Q: The target is a SnoaL-like domain-containing protein from Pseudomonadota, with this sequence: MNNAKQLLFAYLESIRDPRAAGALFADDGVLELPYLKSLGIDGRAQGPKAIEGFIASLLAKVPDFAFRNVRLLIETPEQVFAEYEVEALVPSTGKIYRQLYAGRLVARDGKILLLREALDTMAAAHAFSTAQPN

The binder is a nanobody, and its starting sequence is: EVQLVESGGGVVQPGGSLRLSCAASGFTVSTSIMYWYRQAAGIERELIASILDNGTIYYVDSVKGRFTISRDNSENTMYLQMNSLRAEDTGLYYCATALRRREDLSIVWGQGTLVTVSS

Predicted structure:
């Protein structure tokens, strides 16, 4: 049975396989990125299918999306708080999306009950804008 | 050394065709996601076509049905076949990829090849 740390690494490693990533969640499990609201994005998905769809829409925009540089900061068997990074080309803008995420994962019965992520919304807005780099 | 070199641009009448080449060195085209962009005067570069490492191809609506992206792995070269060219297709055409060298991800651009569609 996977603990919170194992579930986080499985999620991060599965990010390019939306179905596999979604399957890590409990049926009532939630993926949420509440700060995306400032960009007009509803950043909440509940249940494996909705989470799969959320991740698939991300990969449509950023096909080379992958996490790196994972740092576990606080850890219990039931919860983990970590930082992790993304660096990927956004093809529509020709810009590199550079992001530091902070994520809190709550495990229940070997599944993810909650993954709640914070991110730099200015970094997201910049990478997805159409302005050309100099 | 990583390089992309575009060629095949020129002057063509509306309705004509051109084939652009993007010769790559220092990395393998067949295992990379490769892109074509274009830039008209006074406008930011725009993505027009992609070929993913798994062979999946994507076109923006303005070129779909007229342009065809392909690659030749034995030549380590990507191509853009442009048919039914229009005046609004005039611009500098670039190929690009994103590569990680050491720790840093960066975009590698070619120098561009000029396409002019005029009567």

Which part of the target are we looking at?

A: A patch of strands and loops. The target's strands contribute Glu87, Ala88, Leu89, Gly94, Lys95, Ile96 and Arg98, and its loops add Arg16, Pro63, Asp64, Arg68, Pro91 and Ser92. Numbering runs sequentially along each chain, without an antibody scheme. Nothing here is measured; the structures and the effects on binding are all computed predictions.

Each round makes one swap in the best design so far, called the reference. At first that is the starting nanobody, which the prediction cannot place reliably on the target.

Q: Take A98L in the binder's CDR3, where Ala98 has no dependable contacts to go by. Is binding gained or reduced?

A: Reduced, in the prediction, so alanine stays. The leucine variant has no trustworthy placement either, which leaves the loss unexplained.

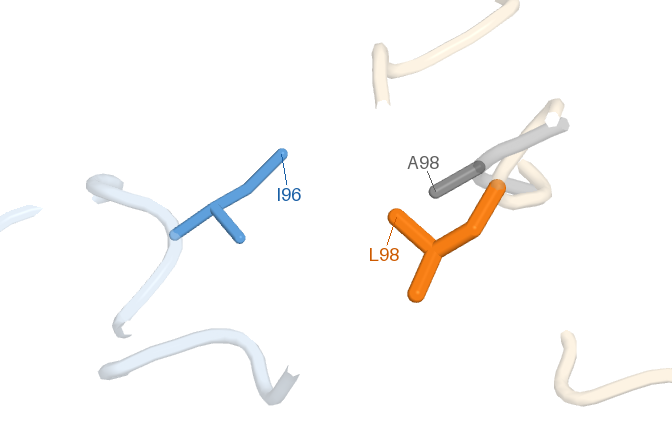
The A98L swap in an overlay near target Ile96, with the old side chain gray, the new one orange and the target blue. The close-ups each come from a single predicted structure, whose polar contacts are dashed; the text counts only contacts that most of the models share.

Q: I107L changes another CDR3 residue whose partners are uncertain. Is it true that this variant binds more poorly than the reference?

A: Yes, it is predicted to, and Ile107 stays. Leucine differs only in where the side chain branches, so shape may matter here, but the complex is too uncertain to show how.

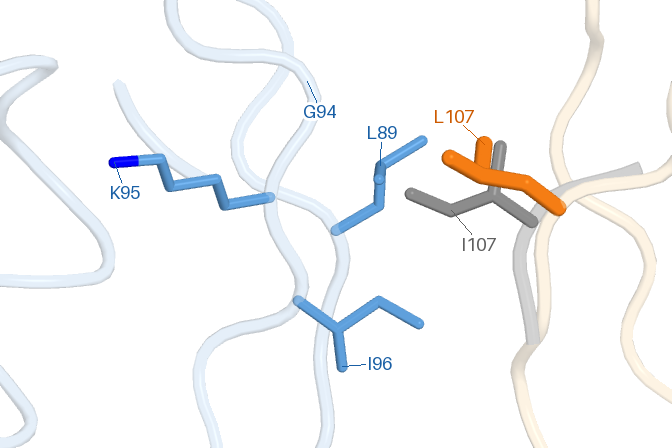
The I107L swap, with target Leu89, Gly94, Lys95 and Ile96.

Q: Suppose L105H goes into CDR3, where the contacts of Leu105 are also unknown. What happens to binding?

A: It is expected to weaken, so the swap is dropped. Histidine puts a polar ring in place of an aliphatic chain, but without a settled position on the target there is no contact to blame.

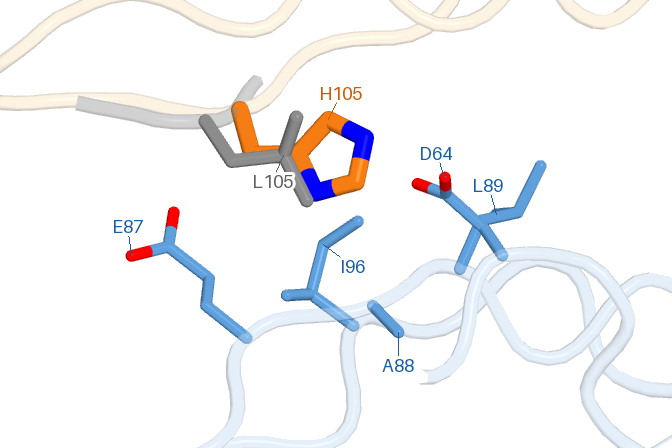
The L105H swap, with target Asp64, Glu87, Ala88, Leu89 and Ile96.

Q: In CDR1, the binder's Ile33 likewise has no clear partner. Will the target be bound less tightly after I33F?

A: No, more tightly by the prediction, and this variant becomes the reference. The nanobody now takes a well-defined position, with Phe33 resting against target Pro63 and Asp64. Aromatic rings often stack well on proline, and the broad face of phenylalanine may anchor this target loop better than isoleucine can.

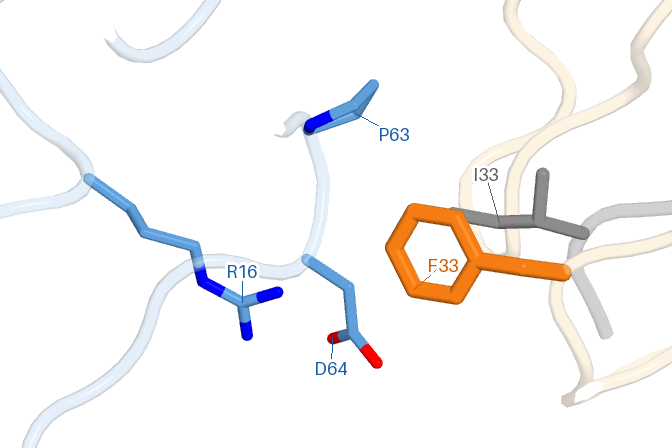
The I33F swap, with target Arg16, Pro63 and Asp64.

Q: In that complex, Glu103 of CDR3 only grazes target Arg68 and Glu87. Relative to the reference, is E103K a tighter or a looser binder?

A: Neither; predicted affinity is about the same, and Glu103 stays. Lysine brushes the same residues just as lightly. The side chain probably lies too far toward the edge for a charge reversal to matter in this design.

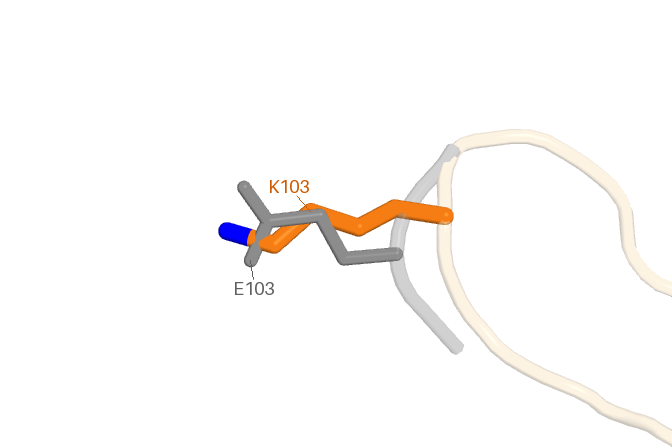
The E103K swap, with no target residue near enough to be drawn.

Q: The binder's Leu105 lies against target Glu87, Ala88 and Ile96, and its backbone hydrogen-bonds to Glu87 and Arg98. Is binding gained or reduced with L105S?

A: Greatly reduced, as modelled, so the reference holds. The nanobody no longer has a reliable placement. Serine has the same backbone groups to offer, but it may be too short to supply the packing that holds them against the target's strands.

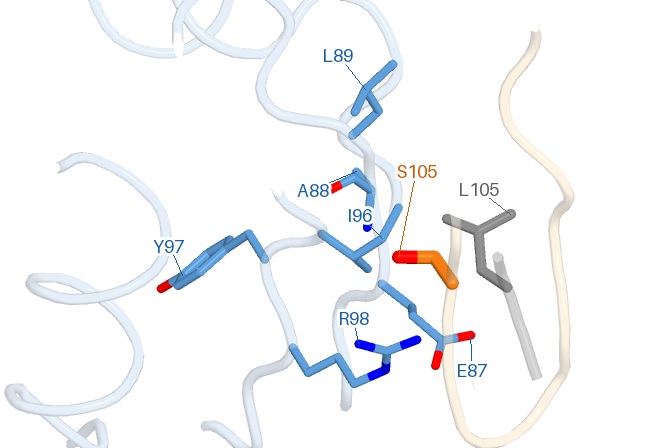
The L105S swap in an overlay, with target Glu87, Ala88, Leu89, Ile96, Tyr97 and Arg98.

Q: Arg100 in CDR3 forms a salt bridge with target Glu87, but also leans on the similarly charged target Arg68. Does R100Y bind more poorly than the reference?

A: Yes, predicted binding is far poorer, and Arg100 stays. With tyrosine, the arrangement of the complex becomes uncertain. The salt bridge is probably worth more than any relief from repulsion, especially as arginines can stack their flat ends together despite their charge.

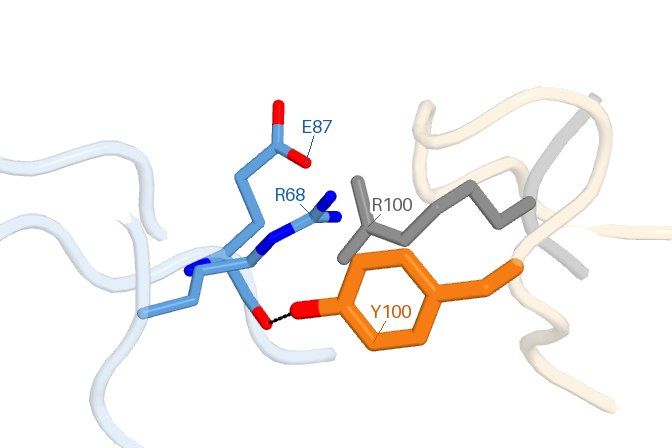
The R100Y swap, with target Arg68 and Glu87.

Q: Asp104 in CDR3 sits close to another acid, target Glu87. Suppose D104R is introduced. What happens to binding?

A: It is predicted to improve, and D104R joins I33F in the reference. Arg104 has a like-charged neighbor of its own, target Arg98, and gains no salt bridge, so the contacts explain this only partly. Removing a negative charge beside Glu87 may help, and the long arginine may have more freedom to position its charge than the short aspartate does.

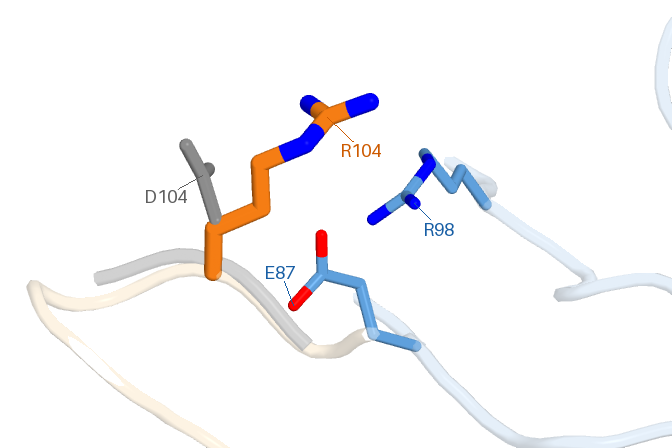
The D104R swap, with target Glu87 and Arg98.

Q: The binder's Leu105 still touches target Glu87, Ala88 and Ile96, with backbone hydrogen bonds to Glu87 and Arg98. Will the target be bound less tightly after L105K?

A: No, the computed binding is tighter, and L105K is carried forward. Lysine keeps the backbone bonds and the packing against Glu87, gives up Ala88 and Ile96, and reaches target Asp64 to form a salt bridge. Its hydrocarbon stem probably does part of leucine's job while its charged tip adds an attraction.

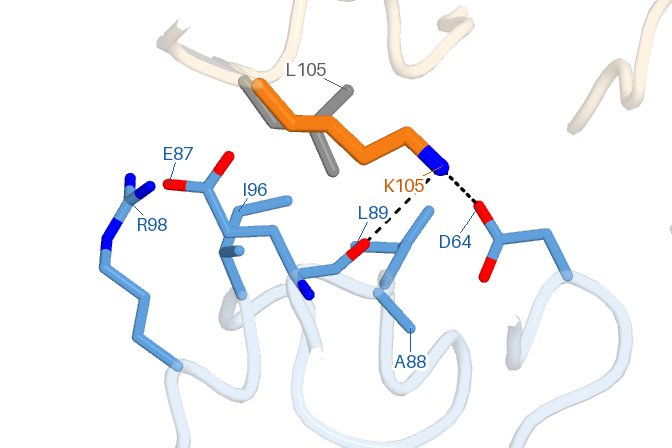
The L105K swap, with target Asp64, Glu87, Ala88, Leu89, Ile96 and Arg98.

Q: In this reference, the binder's Arg104 rests against target Arg98, with their positive charges close. Is R104N a tighter or a looser binder?

A: Looser, the prediction says, so Arg104 stays. Asparagine loses the contact with target Arg98 and hardly reaches Glu87. This suggests that avoiding an acid is only part of what matters here, and that a long side chain, a positive charge or both also contribute.

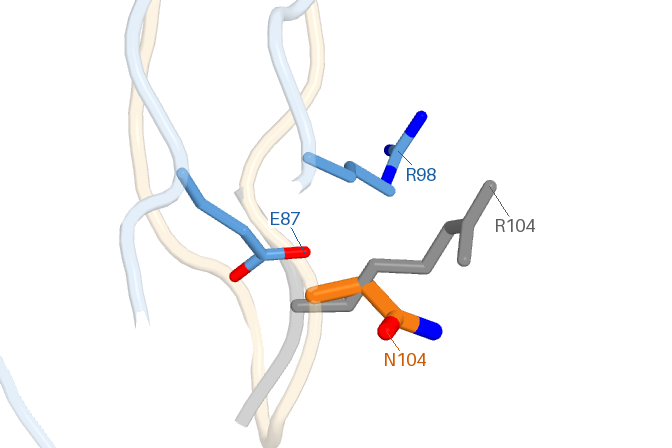
The R104N swap, with target Glu87 and Arg98.

Q: R104K replaces that same arginine lying against target Arg98. Is binding gained or reduced?

A: Neither; it is essentially unchanged in the prediction, and the reference keeps arginine. Lysine makes the same contact with target Arg98 and brings the same charge near it. Either long, basic side chain seems to serve, though length and charge cannot be separated from these variants.

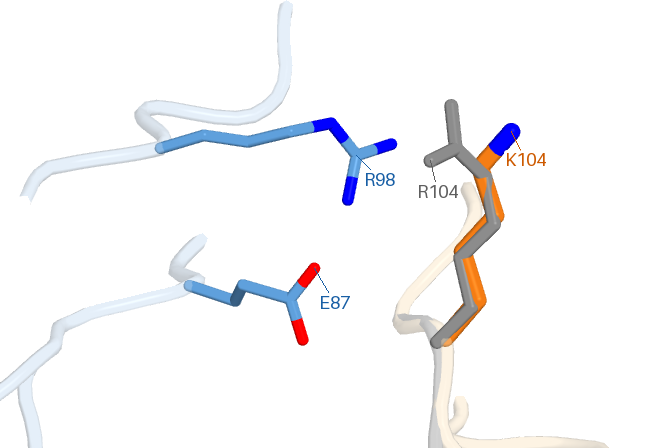
The R104K swap, with target Glu87 and Arg98.

Q: The binder's Ile107 now nestles against target Leu89, Gly94 and Ile96. Is it true that I107R binds more poorly than the reference?

A: Yes, by a wide predicted margin, and Ile107 stays. The variant has no dependable position on the target. Arginine probably forces a charge onto a nonpolar patch. Together with the earlier loss for leucine, this suggests that the patch favors both the hydrophobicity and the shape of isoleucine.

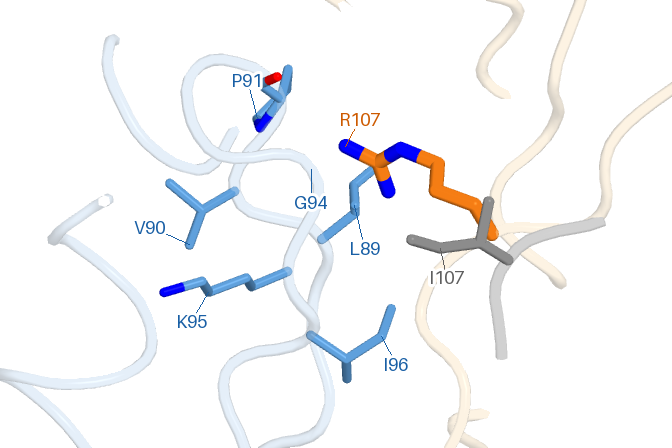
The I107R swap in an overlay, with target Leu89, Val90, Pro91, Gly94, Lys95 and Ile96.

Q: The binder's Lys105 pairs with target Asp64, lies along Glu87, and bonds through its backbone to Glu87 and Arg98. Suppose K105R is introduced. What happens to binding?

A: It is expected to weaken sharply, so Lys105 stays. Yet arginine keeps the salt bridge, the backbone bonds and the Glu87 contact, and even adds packing against Asp64. The contacts do not explain the loss. Its bulkier tip may fit less comfortably, but that is a guess.

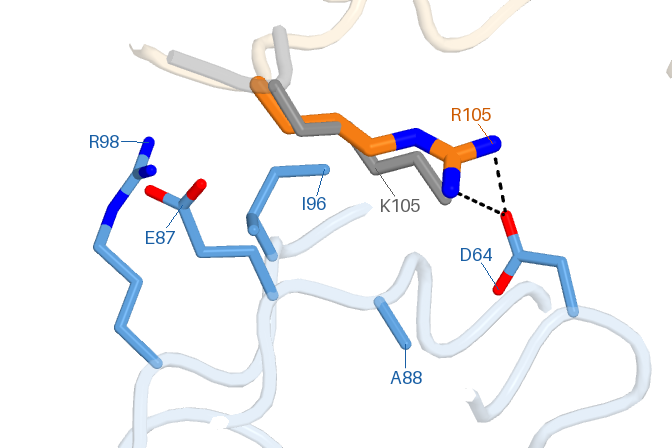
The K105R swap, with target Asp64, Glu87, Ala88, Ile96 and Arg98.

Q: The binder's Arg100 still bridges to target Glu87 and lies against Arg68. Will the target be bound less tightly after R100G?

A: Yes, much less tightly as modelled, and the swap is dropped. The complex again becomes poorly defined. Glycine removes the side chain and may loosen CDR3. Since bulky tyrosine also fares badly, the simplest shared explanation is the loss of the charge pair with Glu87.

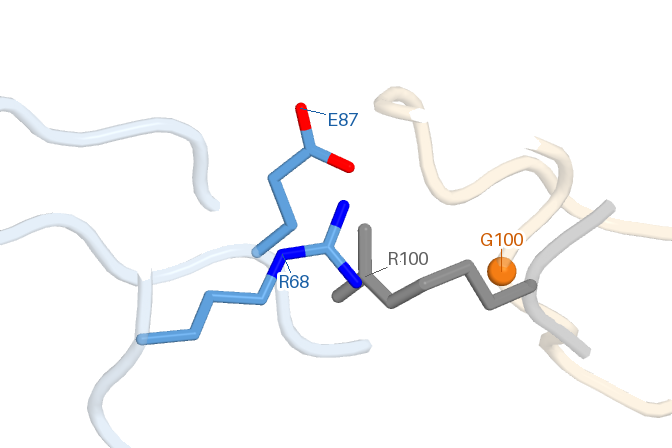
The R100G swap, with target Arg68 and Glu87.

Q: Phe33 of the binder covers target Pro63 and Asp64. Relative to the reference, is F33D a tighter or a looser binder?

A: Far looser in the prediction, so Phe33 stays. Aspartate loses the ring's packing and sets a negative charge beside target Asp64. Lost surface and repulsion probably both count, which fits with isoleucine, uncharged but ringless, also ranking below phenylalanine.

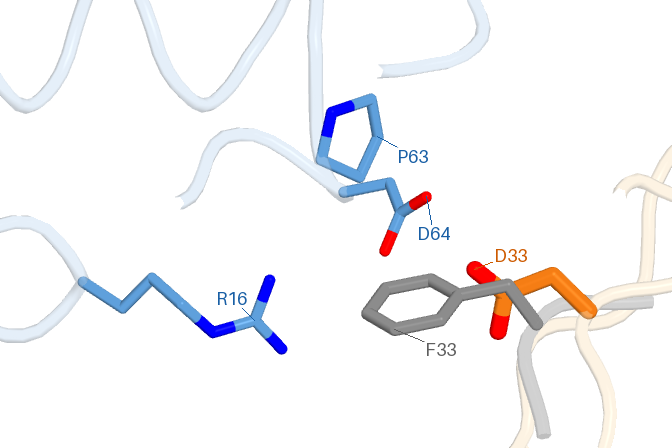
The F33D swap, with target Arg16, Pro63 and Asp64.

Q: The binder's Ala98 touches target Leu89 in the reference. Is binding gained or reduced with A98R?

A: Predicted binding is greatly reduced, and alanine stays. The variant cannot be placed with any certainty. Leucine also loses here, in the starting design, so the likely problem is size: there may be room for little more than a methyl group.

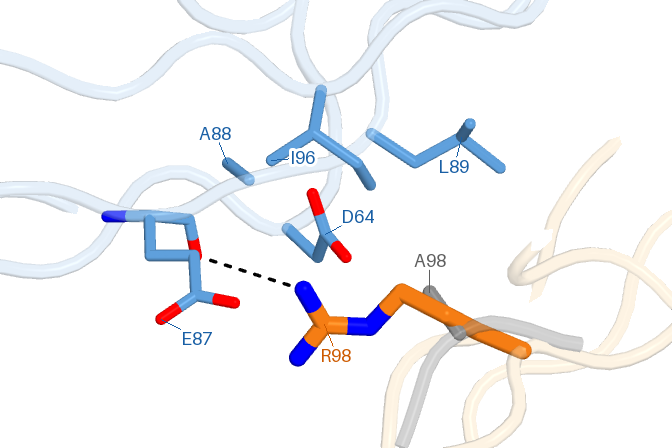
The A98R swap in an overlay, with target Asp64, Glu87, Ala88, Leu89 and Ile96.

Q: Which design ranks best overall?

A: The one carrying I33F, D104R and L105K. It is predicted to bind far better than the start, and its interface is modelled with confidence. Its sequence is: EVQLVESGGGVVQPGGSLRLSCAASGFTVSTSFMYWYRQAAGIERELIASILDNGTIYYVDSVKGRFTISRDNSENTMYLQMNSLRAEDTGLYYCATALRRRERKSIVWGQGTLVTVSS

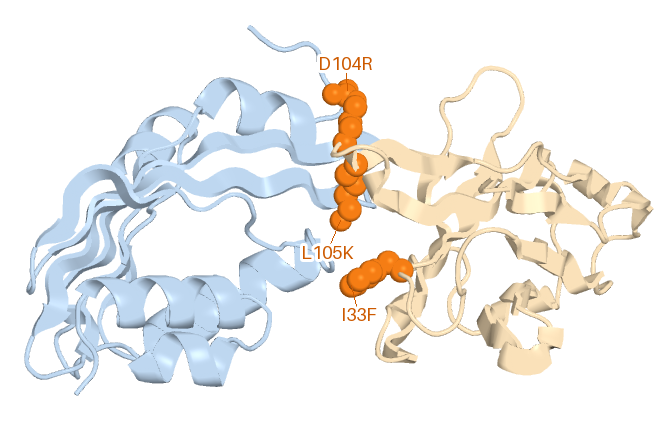
The whole final complex, with the target pale blue, the binder pale orange and the side chains that differ from the start as orange spheres.

Q: What does this target want from a binder?

A: The predictions favor close nonpolar packing beside well-placed positive charges. For the packing, they prefer an aromatic ring at binder position 33 against target Pro63, a small alanine at 98 against Leu89, and isoleucine at 107 against Leu89, Gly94 and Ile96. For the charges, they prefer arginine at 100 for target Glu87, and specifically lysine at 105, which reaches Asp64 while its backbone bonds to the strands. Position 104 takes either arginine or lysine.

Other modelled contacts are untested by any swap. The binder's Tyr35 touches target Leu89 and Pro91, and its Leu52 touches Pro63. From the framework, Tyr37 hydrogen-bonds to the backbone of target Pro91, and Leu47 rests on Pro91 and Ser92. The binder's Glu103 forms a salt bridge with target Arg68 in the final complex, so its earlier tolerance of lysine may not carry over.

The predictions argue against an acid at binder position 33 or 104, bulk at 98, the loss of arginine at 100, and arginine or even leucine at 107. At 105 they disfavor serine, histidine and arginine, so the matching charge appears to help only on a side chain that also fits.